User: The target is a ferredoxin from the DPANN group: MAKTTVILEKFKCIGCGTCAALCPEFWELEDMKAKLKGSKLKNTSEGEIETLEKDLNKDQLKCNHDCEQNCPVACIQVK
The starting antibody Fv is: VH: QVQLQQSGAELARPGASVKLSCKASGYTSTIGRLSWVKQRTGQGLEWIGENIPLTGFTYHNEKFRGKATLTADKSSSTAYVQLSSLTSEDSAVYFCARGNSTRGYEYWGQGTLVTVSA VL: DVLMTQTPLSLPVSLGDQASISCRSSQSLLNFDGTNLLEWYLQKPGQSPKLLIYKASNRASGVPDRFSGSGSGTDFTLKISRVEAEDLGVYYCFQSAHEPKTFGGGTKLEIK

In silico complex, binder last:
């Protein structure tokens, strides 16, 4: 069981590029939307989400939390 | 500890423009994402928009498109809102606040009063 | 725009009373991770707003435990278990789940 889950609510993303700038190991900007590298795509009634379950080291966890805190539309969650 | 210090009160005539500033301070503090909030005298709060200096991205309430222009200067840790084509409806206190998507607006400037009168 | 409706508009109380303020949103404020993007702010006269509660139920740093937030989706409540004089002012709920971000109309807490 993975220790950390990273979630992107892709349908909320406005394409600001912040996550790709802060955490390029995990995030890129594709077609004016954030993309979570290595994620599984799931369709929900509200739209597309992407999830990644992975053991993250201290630095990887920090950069993903930076993305969570700095996403202007709160479309990134780190659990 | 972050502090947000806003520029002083503005008195302007209809049709003019004013540019308000919000400086983030606290050693090693980055400006971060800054939002702007309008409050007319005796009335509620209205979210204007936000600037993201890291990427240069801005977004705002469509109601303020063309009225408010949000910019920032990373080197001075200062955010700006320029209000154009002023009318009496623009008379208000304007607050800046630092955004954090997991914690909300923990840091607020003291507000800048803008008065528009003929 | 998401409409945030607060009730009551004005809430007169005696010191030591419990106070309860309602906020209802026109759309769900629930994120995928199960958290609600709903905040409560207090603005005292002549001051900037101050964050009290984030994610519907978490107290911000330095906020006394007599403040509590509850609710989910579209229906939220702020409670003050024992009102003190320093609690007087206007309370605003705020949603950041939908753009543009919107405040409620405010609830003035005042002494009878």
């Amino acid at each position: 069981m993975a220790k950390t889950t990273v979630i992107l609510e892709k349908f909320k993303c406005i394409g600001c590029g912040t996550c790709a700038a802060l955490c390029p190991e995990f995030w890129e900007l594709e077609d004016m939307k954030a993309k979570l590298k290595g994620s599984k795509l799931k369709n929900t009634s509200e739209g597309e989400i992407e999830t990644l379950e992975k053991d993250l080291n201290k630095d990887q966890l920090k950069c993903n939390h930076d993305c969570e805190q700095n996403c202007p539309v709160a479309c990134i969650q780190v659990k | 500890q972050v502090q947000l210090q806003q520029s002083g009160a503005e008195l302007a005539r209809p049709g003019a423009s004013v540019k308000l500033s919000c400086k983030a301070s606290g050693y090693t503090s980055t400006i971060g994402r800054l939002s702007w909030v309008k409050q007319r005298t005796g009335q509620g709060l209205e979210w204007i928009g936000e600037n993201i200096p890291l990427t240069g991205f801005t977004y705002h309430n469509e109601k303020f498109r063309g009225k408010a222009t949000l910019t920032a200067d990373k080197s001075s840790s200062t955010a700006y809102v320029q209000l154009s084509s002023l009318t009496s409806e623009d008379s208000a206190v304007y607050f800046c606040a630092r955004g954090n998507s997991t914690r909300g607006y923990e840091y607020w400037g003291q507000g800048t009063l803008v008065t528009v009168s003929a | 725009d998401v409409l945030m409706t607060q009730t009551p508009l004005s809430l007169p109380v005696s010191l030591g009373d419990q106070a309860s303020i309602s906020c209802r949103s026109s759309q769900s404020l629930l994120n995928f991770d199960g958290t609600n993007l709903l905040e409560w702010y207090l603005q005292k006269p002549g001051q900037s707003p101050k964050l009290l509660i984030y994610k519907a139920s978490n107290r911000a740093s330095g906020v006394p435990d007599r403040f509590s937030g509850s609710g989910s989706g579209t229906d939220f409540t702020l409670k003050i278990s024992r009102v003190e004089a320093e609690d007087l002012g206007v309370y605003y709920c705020f949603q950041s789940a939908h753009e543009p971000k919107t405040f409620g109309g405010g609830t003035k807490l005042e002494i009878k």
How does it sit?

Model: Numbering each chain sequentially, VH CDR-H2 covers the target's I14–G17 loop, A21, L22 and P72. CDR-H3 runs along target E68–C71, while VL CDR-L1 reaches target I7, E9, K12 and Q77. All the complexes here are modeled, so every binding outcome is a prediction rather than a measurement.

User: VH I52 packs on target C16 and P72. What does I52Y do?

Model: It is predicted to impair binding severely. The mutant has no reliable docking pose, perhaps because tyrosine is too bulky for the space between those target loops.

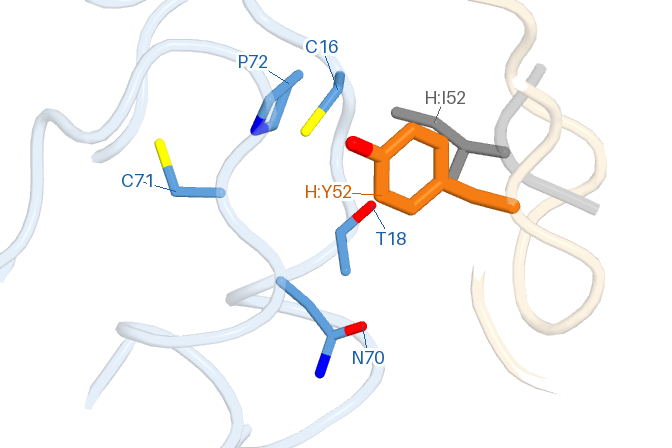
VH I52Y near target C16, T18 and P72, with the old side chain gray, the new one orange and target residues blue. Throughout, dashed lines are the polar contacts of just the one model drawn; only those that persist from model to model count as bonds in the text.

User: What about VH R33E? The arginine lies against target N70 and P72.

Model: Predicted binding is greatly impaired, and the model cannot place this mutant with confidence. Glutamate is shorter and opposite in charge, so it may lose the packing and face nearby backbone carbonyls unfavorably.

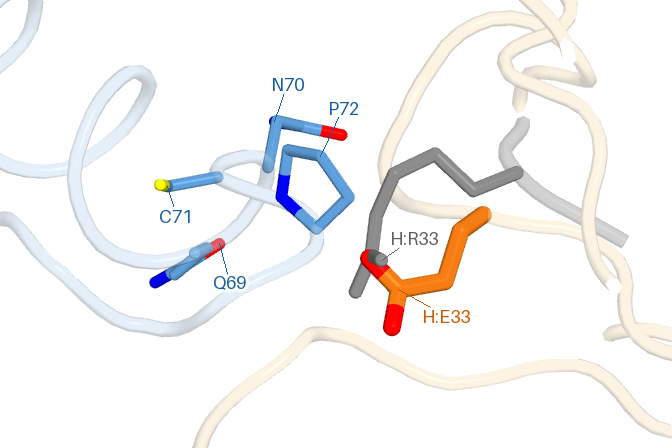
VH R33E, laid onto the parent's pose, with target Q69, N70, C71 and P72.

User: VL N31 hydrogen-bonds to target K12 and the A74 backbone. How does N31D fare?

Model: The replacement is predicted to impair binding sharply. Aspartate forms a salt bridge with target K12 but also sits close to E9, and that repulsion probably outweighs the attraction. Neighboring VL F32 shifts from target I7 to T44.

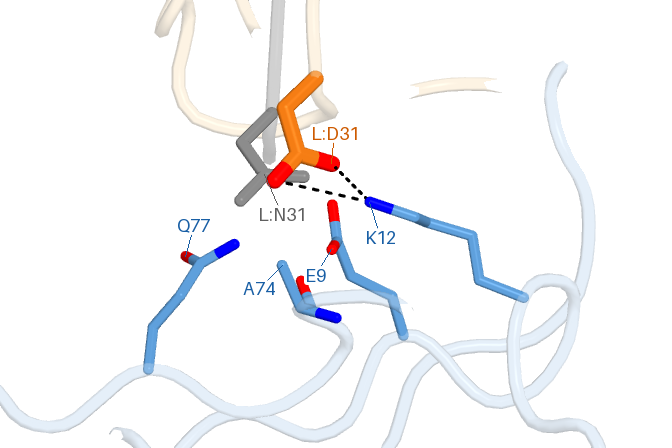
VL N31D with target E9, K12, A74 and Q77.

User: VH L54 rests on target A21 and L22. What happens with L54F?

Model: This is predicted to impair binding. Phenylalanine keeps target L22 but loses A21, while VH Y59 picks up target V73. A flat ring may fit this helix surface less well than a branched side chain.

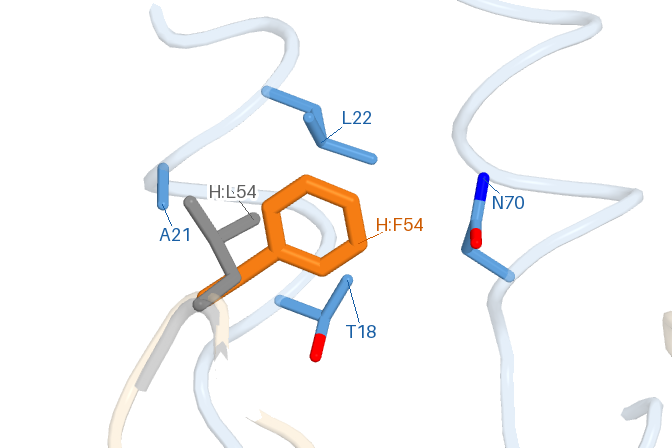
VH L54F with target T18, A21, L22 and N70.

User: VH Y59 packs on target I14 and P72 and hydrogen-bonds to the P72 backbone. And Y59F?

Model: Impaired binding is the prediction. The ring only grazes target P72, and VH T55 loses its contacts with target C16 and G17. Since only a hydroxyl is removed, that group seems to help seat the ring.

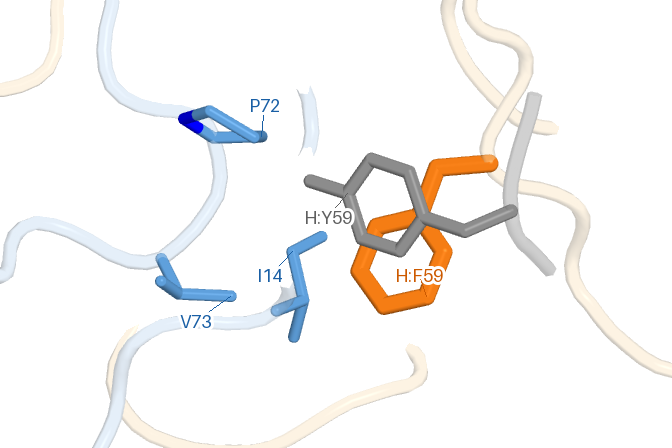
VH Y59F with target I14, P72 and V73.

User: VH F57 covers target I14 and C16. What is expected of F57V?

Model: It is expected to impair binding. Valine still meets target C16 but no longer I14, so it is probably too short to span this hydrophobic patch.

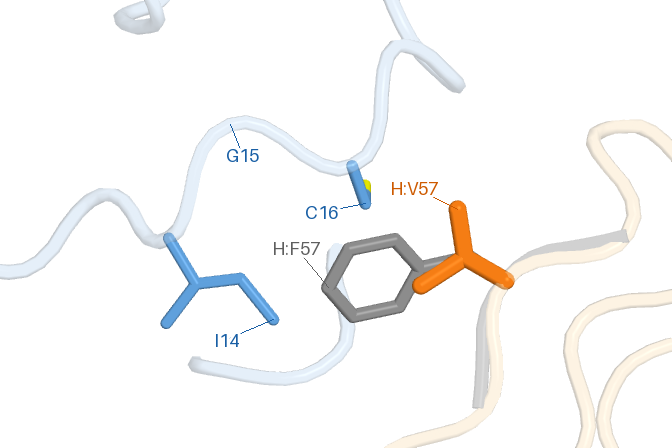
VH F57V with target I14, G15 and C16.

User: Back at VH I52, against target C16 and P72, what does I52N do?

Model: The mutant is predicted to have impaired binding. Asparagine trades that packing for a hydrogen bond to target T18. VH T55 also lets go of target C16 and G17, while VH Y59 gains V73. Taken with the tyrosine result, this suggests a need for a nonpolar side chain of moderate size.

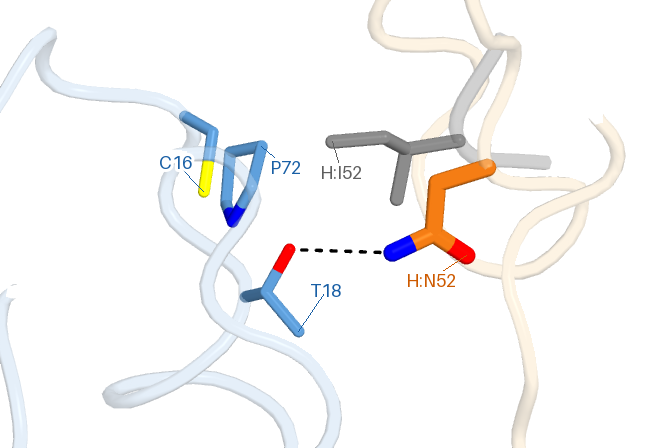
VH I52N with target C16, T18 and P72.

User: VL F32 packs on target I7 and E9. How about F32K?

Model: Lysine is predicted to impair binding. It packs on target E9 and F11, makes a backbone hydrogen bond to E9 and forms a salt bridge with E46, and VH Y59 again gains target V73. Those contacts look favorable, but an exposed salt bridge may not repay the loss of aromatic packing.

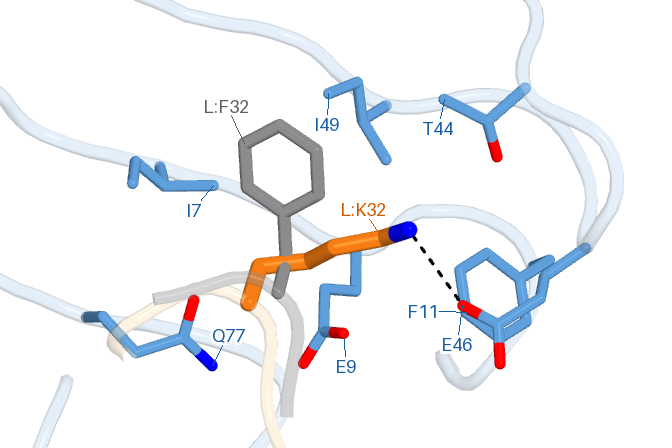
VL F32K with target I7, E9, F11 and E46.

User: VH T55 hydrogen-bonds to the target C16 backbone and packs on G17. What does T55V do?

Model: It is predicted to improve binding, and this mutant becomes the parent. Valine only brushes target C16, G17, T18 and A21, while VH Y59 gains V73. The contacts do not readily explain the result, since that gain also appears in mutants that fare worse. Possibly a methyl group is cheaper to shield from water here than a hydroxyl.

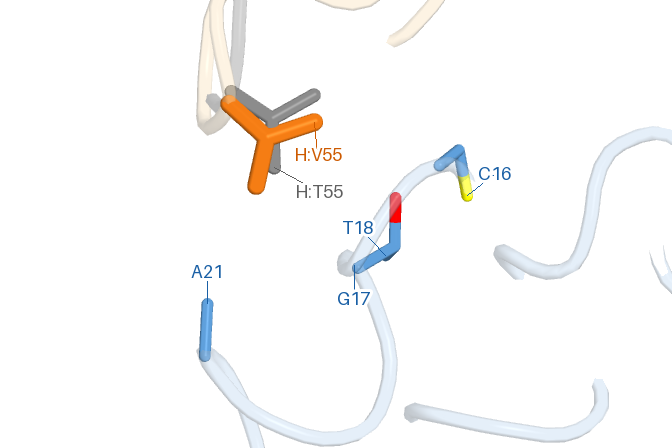
VH T55V with target C16, G17, T18 and A21.

User: In this parent, VL N31 hydrogen-bonds to target K12 and packs on Q77. What about N31T?

Model: Predicted binding improves, so N31T joins VH T55V in the parent. Threonine keeps the packing on target Q77 and gives up the bond to K12. Alongside N31D, this suggests that pairing with K12 matters less than having a compact, uncharged side chain near target E9.

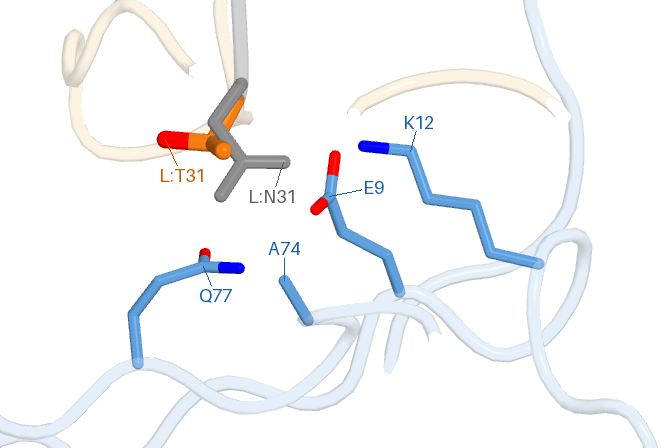
VL N31T with target E9, K12, A74 and Q77.

User: VH F57 still lies on target I14 and C16. How does F57K fare?

Model: The prediction is a large impairment of binding. No dependable pose emerges, plausibly because a charged, flexible chain covers the hydrophobic patch poorly. Like valine, lysine lacks the ring's broad nonpolar face.

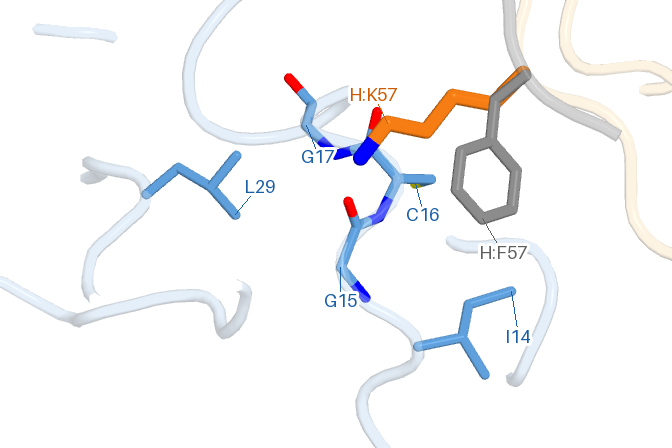
VH F57K, laid onto the parent's pose, with target I14, G15, C16 and G17.

User: VH L54 now touches just target L22. What happens with L54N?

Model: That replacement is predicted to impair binding. Asparagine makes no lasting contact with the target. With phenylalanine also disfavored, the position appears to need both leucine's nonpolar character and its shape.

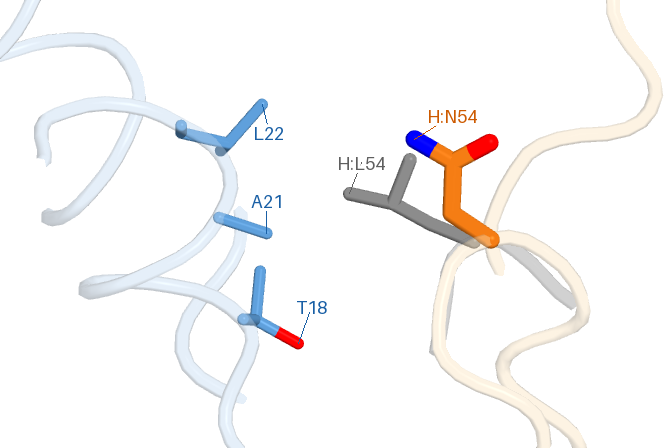
VH L54N with target T18, A21 and L22.

User: VL D33 packs on target Q77. What does D33A do?

Model: Alanine is predicted to improve binding and is carried into the parent. It still packs on target Q77, while VL F32 leaves target I7 and gains F11 and T44. Removing a carboxylate that has no salt-bridge partner may help, as may the reseated ring, but the two effects cannot be separated.

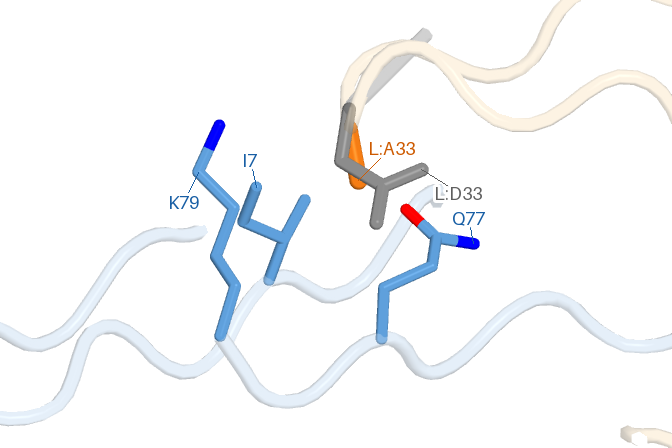
VL D33A with target I7, Q77 and K79.

User: VL L37 packs on target A74. And L37N?

Model: Predicted binding is essentially unchanged, so the parent keeps leucine. Asparagine only skims target A74, which suggests that this packing contributes little.

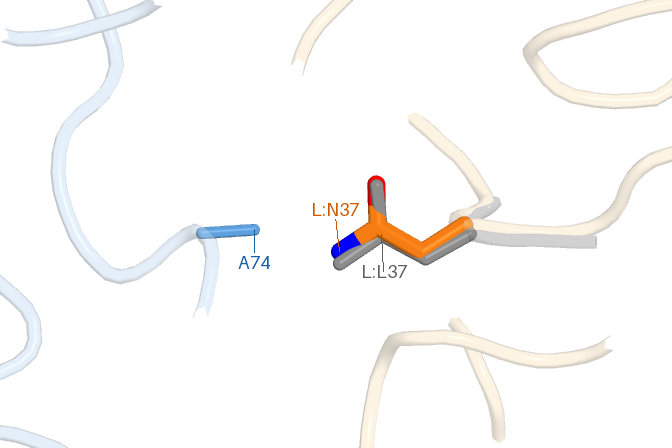
VL L37N with target A74.

User: VH S101 pairs backbone to backbone with target Q69, hydrogen-bonds to the Q69 and C71 backbone, and packs on Q69 and A74. What about S101Q?

Model: Glutamine is predicted to impair binding, so serine stays. The backbone pairing and packing survive, with added packing on target C71, but the other hydrogen bonds now go to the C71 and P72 backbone. VH L54 regains target A21, VL A33 makes a backbone hydrogen bond to Q77, and VL F32 loses F11. These mixed changes give no clear cause, though the longer side chain may fit less comfortably against the target backbone.

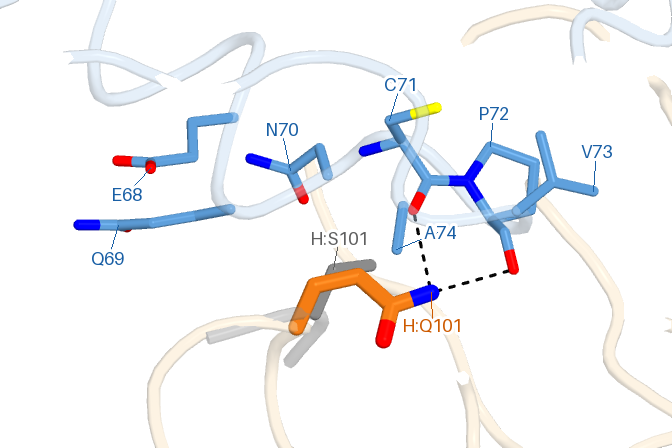
VH S101Q with target Q69, C71, P72 and A74.

User: Which design is best overall, and what does this target want?

Model: The best carries VH T55V, VL N31T and VL D33A. It has a confidently modeled interface and is predicted to improve binding greatly over the start.
Its sequence is: VH: QVQLQQSGAELARPGASVKLSCKASGYTSTIGRLSWVKQRTGQGLEWIGENIPLVGFTYHNEKFRGKATLTADKSSSTAYVQLSSLTSEDSAVYFCARGNSTRGYEYWGQGTLVTVSA VL: DVLMTQTPLSLPVSLGDQASISCRSSQSLLTFAGTNLLEWYLQKPGQSPKLLIYKASNRASGVPDRFSGSGSGTDFTLKISRVEAEDLGVYYCFQSAHEPKTFGGGTKLEIK

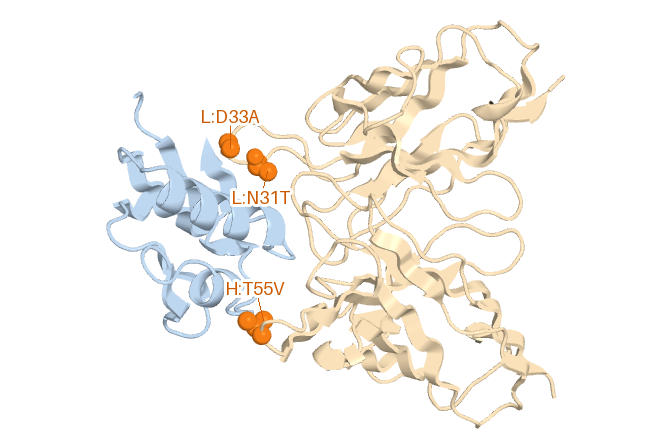
The whole final complex, with the target pale blue, the binder pale orange and the side chains that differ from the start as orange spheres.

The predictions favor nonpolar cover over target I14, C16, L22 and P72: mid-sized aliphatic side chains at VH I52 and L54, an aromatic ring at VH F57, and tyrosine with its hydroxyl at VH Y59. Beside them, VH position 55 does better with valine than threonine. Along target Q69–C71, they favor arginine at VH R33 and a small hydrogen-bonding residue at VH S101, both engaging the target backbone.

In VL, they favor the F32 ring against target E9, F11, T44 and I49, flanked by small, uncharged T31 and A33 on target Q77. VL position 37 tolerates either leucine or asparagine.

They disfavor acidic side chains at VH 33, VL 31 and VL 33, extra bulk at VH 52, 54 and 101, and trading hydrophobic packing for a new hydrogen bond or salt bridge.